The target is a mobilization protein, or possibly a single domain of one. Its binding site is a helical surface that mixes charged side chains with aromatic and aliphatic ones.

Target sequence: MDIELLHIKCKESTRKAFNEYKRQVDVRLFPFDKGLHENLKAQMFQDIGMSVTKYFVNNYSLSLEQLKYLDNTLNEYKMLAGKTADNYSKRHFNI

The binder is a nanobody with this starting sequence: EVQLVESGGGLVEAGGSLRLSCVASGLTISDFSMAWFRQVPGQEREFVSHINSSGSFTYYADSVKGRFTISRDNAKNAMYLQMNELKPDDTAVYYCAAWGLPEDEIDIDDEYDFWGQGTQVTVSS

Predicted complex (target, then binder):
């Protein structure tokens, strides 16, 4: 498994997912609340996980240890994305 | 300015040990996953080891598993690679790297891949 490519794909997926989070938060005039924030974060995590996992499962024969590394790496990027979204929500909406 | 500075490289006989250090400035490594890579001139860069931001998970390339140990000391803003049972095939320039995304919302599109300048490790037979 190409480790550098994994991190490139994780970064690309994370950027795309957070941009979609921002788009949905920013395009509406309706109240942005904690419930919507958490739902959009959950969608972000799903999108990050699915796109990267699908790519690597389709292009590599992964061992159990490599699957654990993939999962751990995805969790790190999800945590960073969630922290970024939390900071965005607090800064712009005080939620 | 972000800098990752490797040290601890040198010439060692086969079977010997070295300990590499990577000290960061301009960033707080507790926010980043960290890794070691190595490269022989004319070859592609090879993954060596990875440690997550908390230090709770480590991962090794098969070629170094059981001989190398990655660790981090977030209080010292440093990462280490203990290299035991060194072989001539371990001869390379060793690089530390940091991966992460910014904590601030403003610039999730920024590059957060930071690399050190490398330190030479030479293992003689």
């Amino acid at each position: 498994m190409d480790i550098e490519l994994l991190h490139i794909k994780c970064k690309e997926s994370t950027r795309k997912a957070f941009n979609e989070y921002k788009r949905q938060v920013d395009v509406r005039l309706f109240p942005f609340d904690k419930g919507l924030h958490e739902n959009l974060k959950a969608q972000m995590f799903q999108d990050i996980g699915m796109s990267v996992t699908k790519y690597f499962v389709n292009n590599y024969s992964l061992s159990l240890e490599q699957l654990k590394y993939l999962d751990n790496t995805l969790n790190e990027y999800k945590m960073l994305a969630g922290k970024t979204a939390d900071n965005y929500s607090k800064r712009h909406f005080n939620i | 300015e972000v800098q990752l500075v490797e040290s601890g490289g040198g010439l060692v006989e086969a079977g010997g040990s070295l300990r590499l250090s990577c000290v960061a400035s301009g960033l707080t490594i507790s926010d980043f996953s960290m890794a070691w890579f190595r490269q022989v001139p004319g070859q592609e860069r090879e993954f060596v080891s990875h440690i997550n931001s908390s230090g709770s998970f480590t991962y090794y390339a098969d070629s170094v598993k059981g001989r190398f140990t990655i660790s981090r000391d977030n209080a010292k803003n440093a990462m280490y690679l203990q290299m035991n049972e060194l072989k001539p095939d371990d001869t390379a320039v060793y690089y530390c790297a940091a991966w992460g995304l910014p904590e601030d919302e403003i610039d999730i599109d920024d590059e957060y891949d930071f690399w050190g300048q490398g330190t030479q490790v030479t293992v003689s037979s």

Numbering runs sequentially along each chain, without an antibody scheme. All structures and effects described here come from computational prediction, and no binding has been measured.

At the start, the binder's CDR2 lies against target Y69 and its neighbors, the framework meets target I3 and E4, and CDR3 reaches target K11, R15, L80 and R91. Each mutant is built on, and compared with, the best design so far, called the working design. Substituted residues always belong to the binder, and the partners they touch belong to the target.

The first mutant combines N52Y, F57D and D109Y. N52 rests on E76, F57 covers K68, Y69 and N72, and D109 leans on R15. Under these substitutions, the predicted interface becomes far weaker. No reliable pose emerges. Trading an aromatic ring for a short acid at position 57 may remove important packing, though the other changes could share the blame.

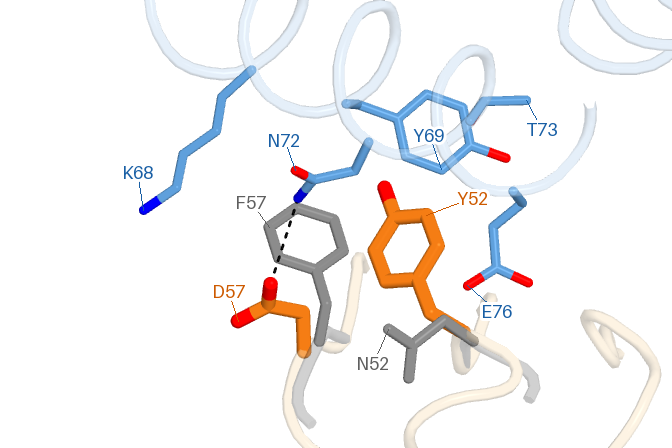
N52Y and F57D near target K68, Y69, N72 and E76, with old side chains in gray, new ones in orange and target residues in blue. Dashes in these pictures mark polar contacts in a single prediction; only those that persist from model to model count as bonds in the text.

G100P and L101E alter CDR3, where G100 grazes L80 and L101 nestles among T14, Y77 and L80. The pair is expected to weaken binding greatly. The binder's placement becomes uncertain, perhaps because proline restricts the loop while glutamate brings charge into a largely nonpolar patch.

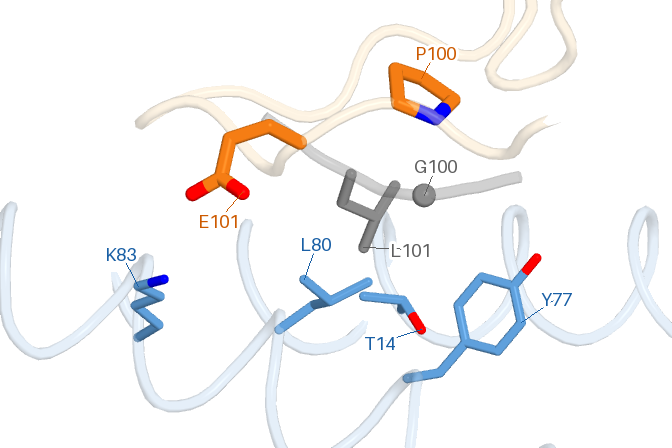
G100P and L101E, laid onto the earlier pose, near target T14, Y77 and L80.

Next come F57Y, E103D and I106D. F57 covers K68, Y69 and N72, E103 has a salt bridge to K83 and a backbone hydrogen bond to N87, and I106 has no consistent partner. For this binder, the combination is predicted to help binding, and it becomes the working design. Y57 keeps the packing and adds a hydrogen bond to the Y69 backbone, D103 retains only the N87 bond, and D106 forms a salt bridge with R91. Binder I108 also reaches T84. The new polar contacts plausibly contribute, but no substitution is tested alone.

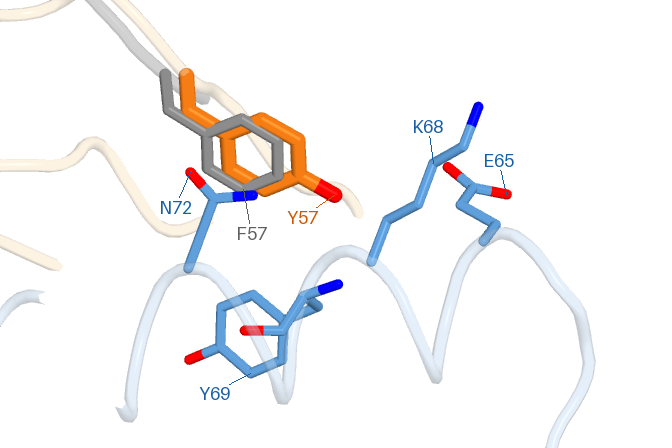
F57Y beside target K68, Y69 and N72.

S53D and L101Y replace a serine hydrogen-bonded to E76 and a leucine now resting on L80. According to the prediction, this mutant binds worse than the working design. D53 finds no steady partner, Y101 stays on L80, and binder Y57 loses its hydrogen bond. Repulsion between D53 and target E76 is a reasonable suspect.

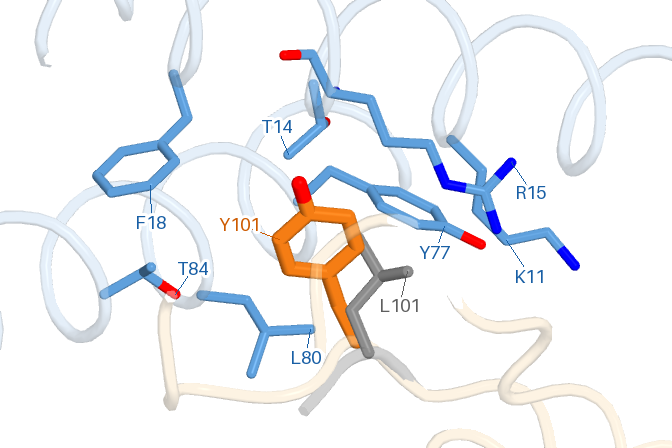
L101Y among target T14, F18, Y77 and L80.

L101H changes the same leucine on L80, while D109L replaces an aspartate that only brushes R15. Our model estimates that the pair sharply diminishes binding. H101 remains on L80, and L109 lies against K11, T14, Y77 and L80 with a backbone hydrogen bond to R15. However, binder D106 loses its bridge to R91, which suggests that the new packing comes at the cost of displacing the loop.

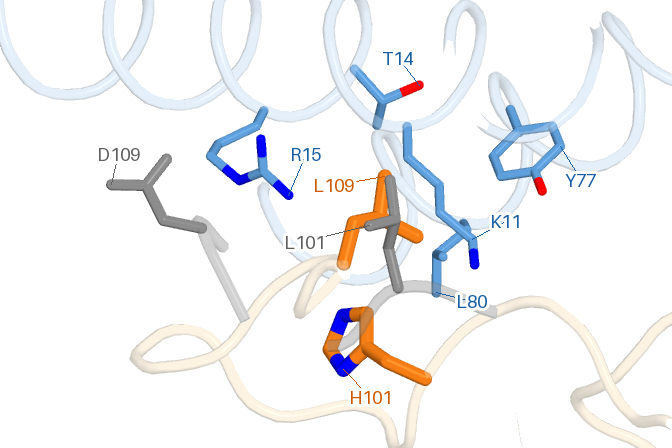
L101H and D109L near target K11, R15, Y77 and L80, with the old binder laid onto the new pose.

Y57F, L101V and E105S involve the tyrosine bonded to the Y69 backbone, the leucine on L80 and a glutamate skimming T84. Under these substitutions, the modelled interface becomes neither clearly stronger nor weaker, so the working design stays. F57 keeps its packing without the hydrogen bond, V101 still meets L80, and S105 makes a backbone hydrogen bond to N87. Binder Y59 gains contact with I3, and binder D103 pairs with K83. Small gains and losses may cancel.

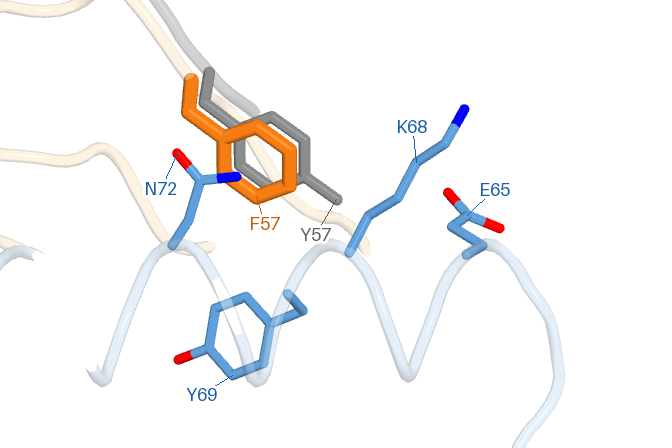
Y57F alongside target K68, Y69 and N72.

D104I, E105I and D106K rewrite an acidic stretch in which D104 lightly touches R91, E105 skims T84 and D106 pairs with R91. The set is expected to weaken binding severely. Both isoleucines settle on F18 and T84, and I105 also on Y88, but K106 has no stable contact. The added packing probably cannot make up for replacing an acid with a positive charge near R91.

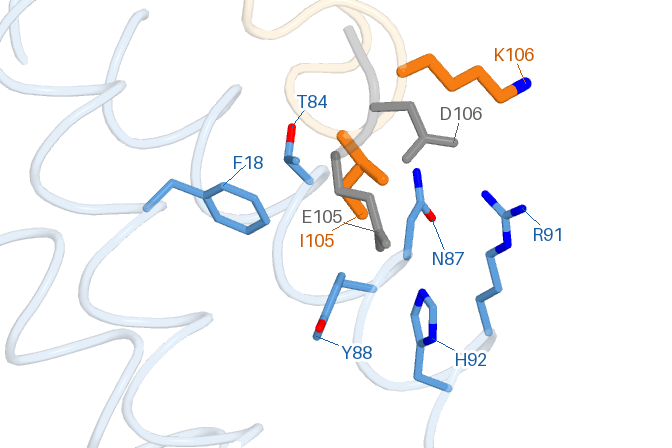
E105I and D106K near target F18, T84, Y88 and R91.

Another mutant carries Y57F, D103E and D106V, at positions that bond to Y69, N87 and R91, respectively. For this binder, the trio is computed to hinder binding. F57 packs without its hydrogen bond, E103 keeps the backbone bond to N87, and V106 merely grazes F18 and T84. Since Y57F also appears in a neutral mutant, the lost R91 salt bridge is the likelier cause.

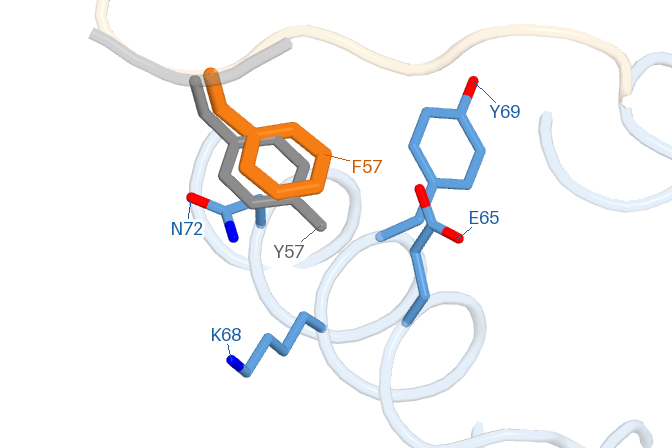
Y57F with target E65, K68, Y69 and N72.

D103E returns with I108E and E111F. D103 bonds to N87, I108 lies against R15, F18 and T84, and E111 has no regular partner. According to the prediction, this mutant binds less well than the working design. F111 reaches K11, T14 and R15, and binder Y59 meets I3, but neither E103 nor E108 holds a contact. Losing the hydrophobic side chain at 108 may outweigh the gains.

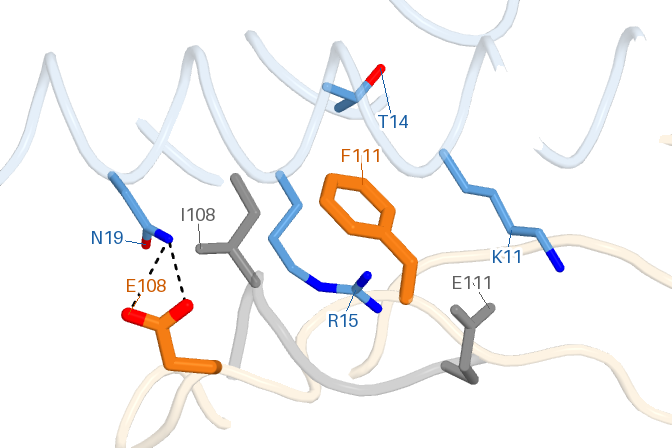
I108E and E111F near target K11, T14 and R15, with the old binder laid onto the new pose.

E111F is then combined with E105S and D113E. Beforehand, E111 is unengaged, E105 skims T84 and D113 forms a salt bridge with K11. Our model estimates that these substitutions boost binding, and all three are carried forward. F111 sits against K11 and Y77, S105 makes a backbone hydrogen bond to N87, and E113 preserves the bridge. Binder D103 gains a bridge to K83, although binder S53 loses a hydrogen bond to E76 and I108 leaves T84. An aromatic ring plausibly suits Y77 and the aliphatic stem of K11, but its share of the gain is unknown.

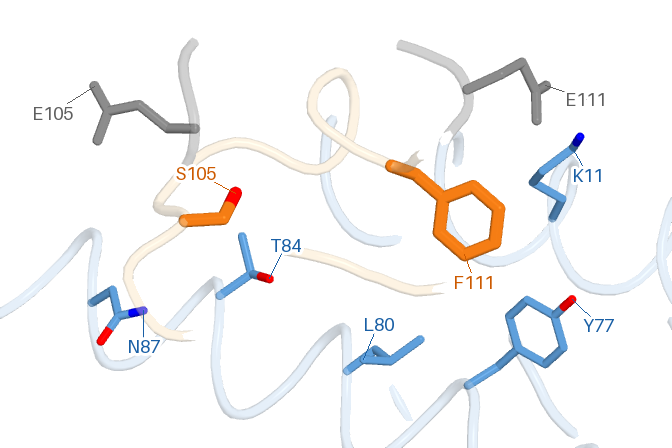
E105S and E111F near target K11, Y77 and N87, with the old binder laid onto the new pose.

Y57D, L101P and I108Y each replace a packing residue: Y57 on Y69 and N72, L101 on L80, and I108 on T14, R15 and F18. Under these substitutions, the computed interface becomes much weaker. The complex has no dependable pose from which to read a cause, though this is also what happens in the earlier mutant with aspartate at 57.

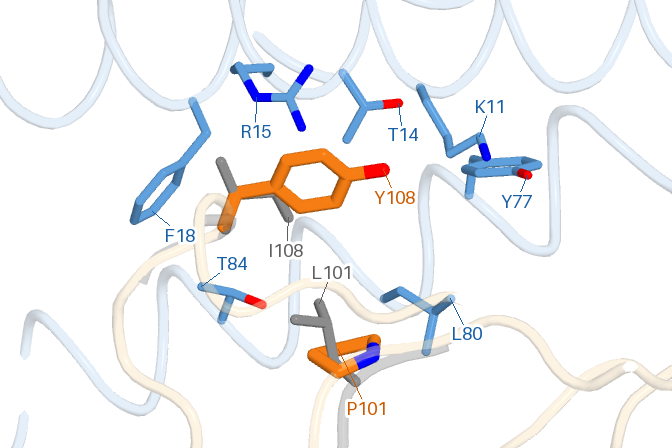
L101P and I108Y among target T14, R15, F18 and L80.

H50D, Y59F and G100Y follow. H50 touches and hydrogen-bonds to Y69, Y59 rests on E65 and Y69, and G100 brushes L80. Together they are expected to weaken binding greatly. Yet D50 keeps both interactions, F59 even adds I3, and Y100 simply lacks a steady partner. The contacts do not explain so large a drop.

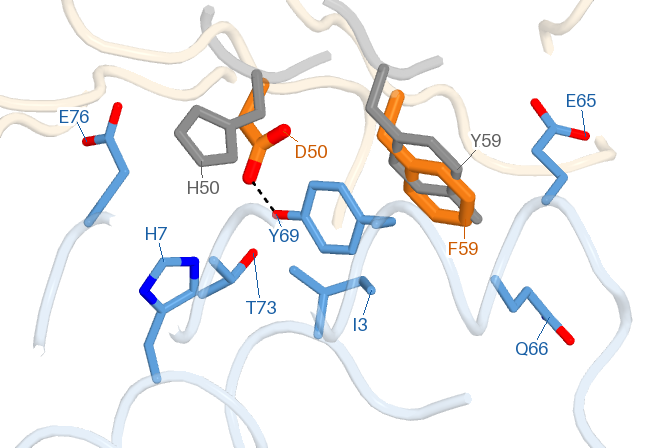
H50D and Y59F near target I3, E65 and Y69.

Y57K and Y59G remove the rings lying against Y69, while I108L reshapes the side chain on T14, R15 and F18. For this binder, the combination is predicted to hinder binding severely. No trustworthy pose results. Stripping aromatic surface from CDR2 seems a likelier cause than the conservative change to leucine.

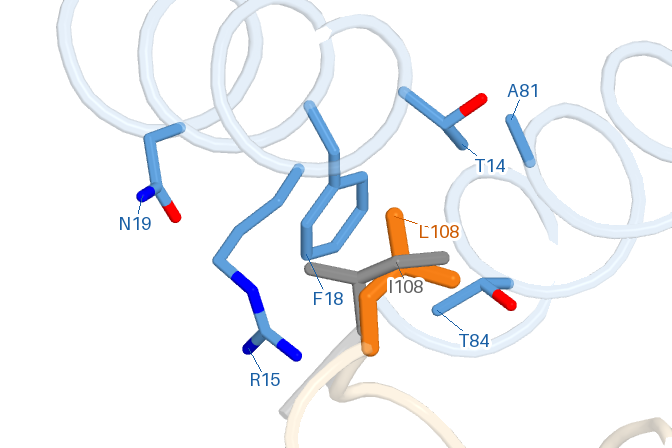
I108L beside target T14, R15 and F18.

Y59D and W99E put acids in place of a tyrosine on E65 and Y69 and a tryptophan on H7. According to the prediction, this mutant binds far worse than the working design. It cannot be placed with confidence, possibly because it loses ring packing and brings negative charge toward target E65 and E76.

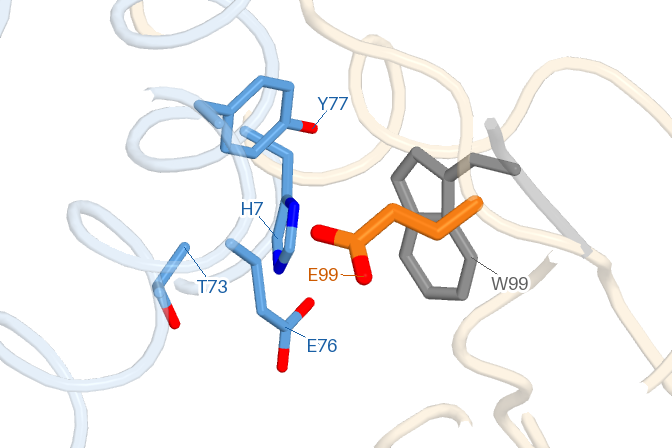
W99E, laid onto the earlier pose, near target H7, T73 and E76.

S33H and G100Y enlarge two small residues, a CDR1 serine hydrogen-bonded to E76 and the glycine grazing L80. Our model estimates that they greatly diminish binding. H33 keeps the bond and presses against E76, while Y100 again has no lasting contact. Every mutant that replaces G100 fares badly, so the loop may need glycine's size or flexibility, although that position never changes alone.

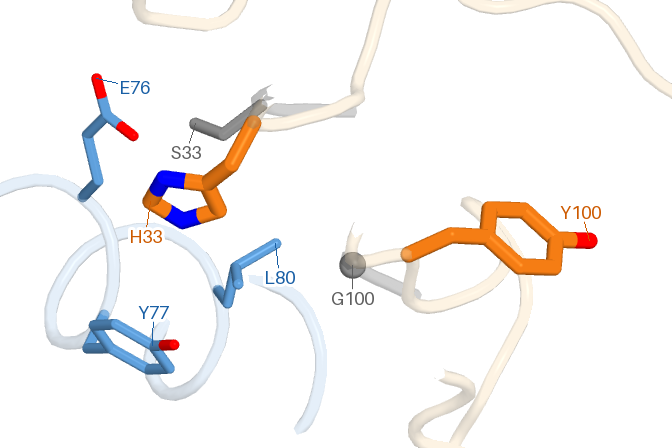
S33H and G100Y near target E76, Y77 and L80.

W99R and I108R replace the tryptophan on H7 and the isoleucine on T14, R15 and F18. Under this pair, the predicted interface becomes far weaker. No convincing pose is found. The arginines may both spoil nonpolar packing and be repelled by target K11 and R15.

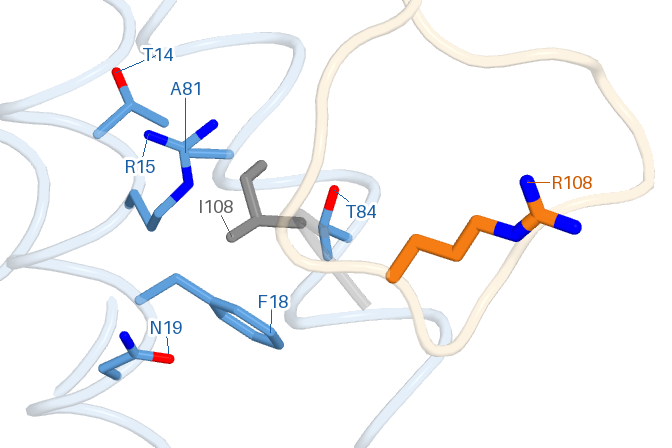
I108R beside target T14, R15 and F18.

P102S and I108F change a proline with no steady contact and that same isoleucine on T14, R15 and F18. The pair is expected to improve binding, and it joins the working design. F108 keeps those partners, S102 remains unengaged, and binder D107 gains a salt bridge to K22. The ring may fit better beside F18, or removing proline may let the loop adjust; this mutant cannot separate the two.

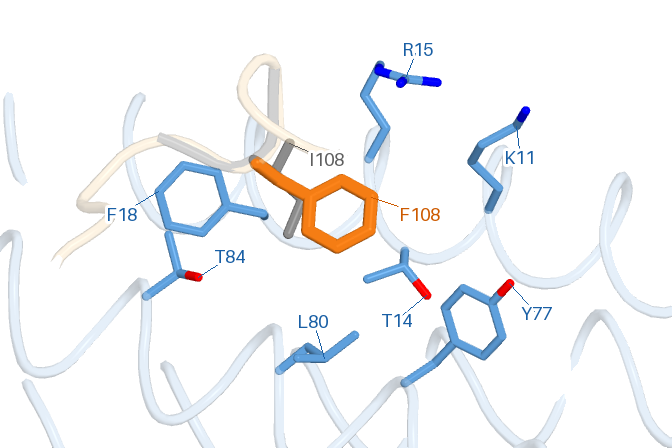
I108F among target T14, R15, F18 and T84.

S33Y and Y59N act on the serine bonded to E76 and the tyrosine covering E65 and Y69. For this binder, they are computed to hinder binding greatly. Y33 hydrogen-bonds to H7 and Y69 and lies against H7 and E76, while N59 touches only Y69. In the binder's framework, R45 loses its bridge to E4, and D62 moves away from the like-charged E65. The bulkier residue at 33 and smaller one at 59 may shift how the nanobody sits.

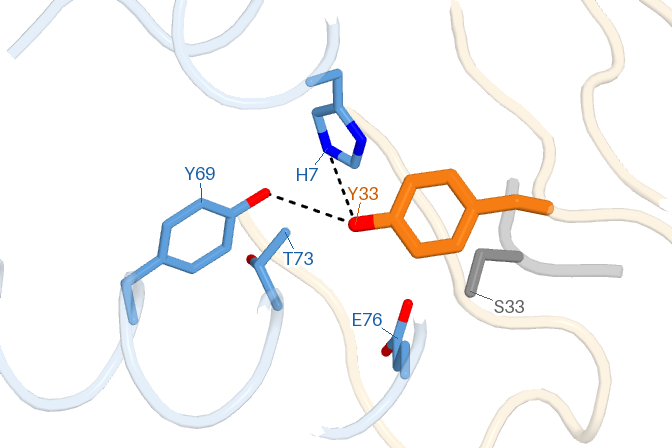
S33Y near target H7, Y69 and E76.

D106Y, F108M and D109Y alter CDR3. D106 now lies against N87, Y88 and R91, with a salt bridge to R91 and a hydrogen bond to H92. F108 covers T14, R15 and F18, and D109 pairs with R15. According to the prediction, this mutant binds much worse than the working design. Y106 retains only the packing, M108 keeps its partners and adds T84, and Y109 disengages. Binder D104 also loses a backbone hydrogen bond to R91. With packing largely intact, the missing charge pairs are the likely cost.

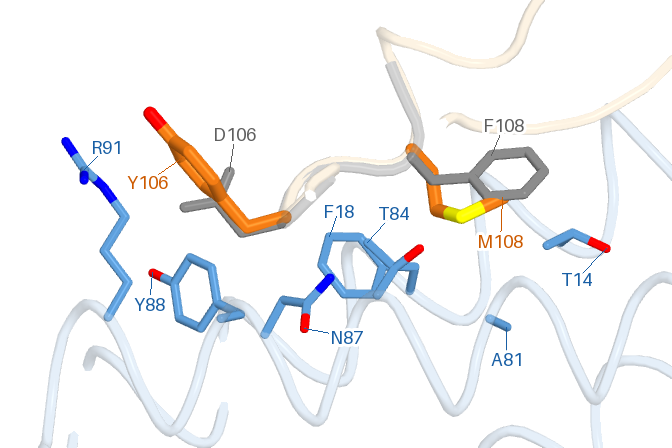
D106Y and F108M near target F18, T84, Y88 and R91.

The best design overall carries F57Y, P102S, E103D, E105S, I106D, I108F, E111F and D113E. It is predicted to bind far better than the starting nanobody, with moderate confidence in the modelled interface.

Final sequence: EVQLVESGGGLVEAGGSLRLSCVASGLTISDFSMAWFRQVPGQEREFVSHINSSGSYTYYADSVKGRFTISRDNAKNAMYLQMNELKPDDTAVYYCAAWGLSDDSDDFDDFYEFWGQGTQVTVSS

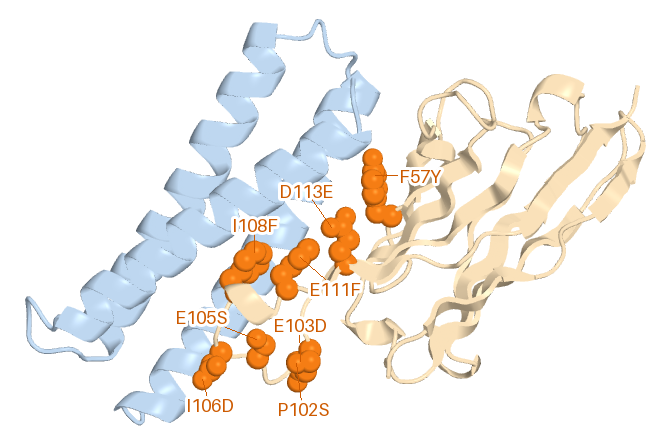
The whole final complex, with the target in pale blue, the binder in pale orange and side chains that differ from the start as orange spheres.

Against this target, the predictions favor an acidic CDR3 that matches the site's positive charges: binder D103 with target K83, D106 with R91, D107 with K22, D109 with R15 and E113 with K11. Among those acids they favor hydrophobic side chains, with L101 on target L80, F108 on T14, R15 and F18, and F111 on K11, Y77 and L80. Around target Y69 they favor rings at binder positions 50, 57 and 59, supported by a small hydrogen-bonding residue at 33 facing E76 and by framework contacts with I3, E4 and E65.

Because the substitutions come in groups, preferences at single positions remain inferences. With that caution, the predictions argue against removing the CDR2 rings, putting charge at binder positions 99, 101 or 108, enlarging S33, replacing G100, or adding an acid opposite target E76. They also disfavor giving up the acids at 106 and 109, even when the replacement offers more packing.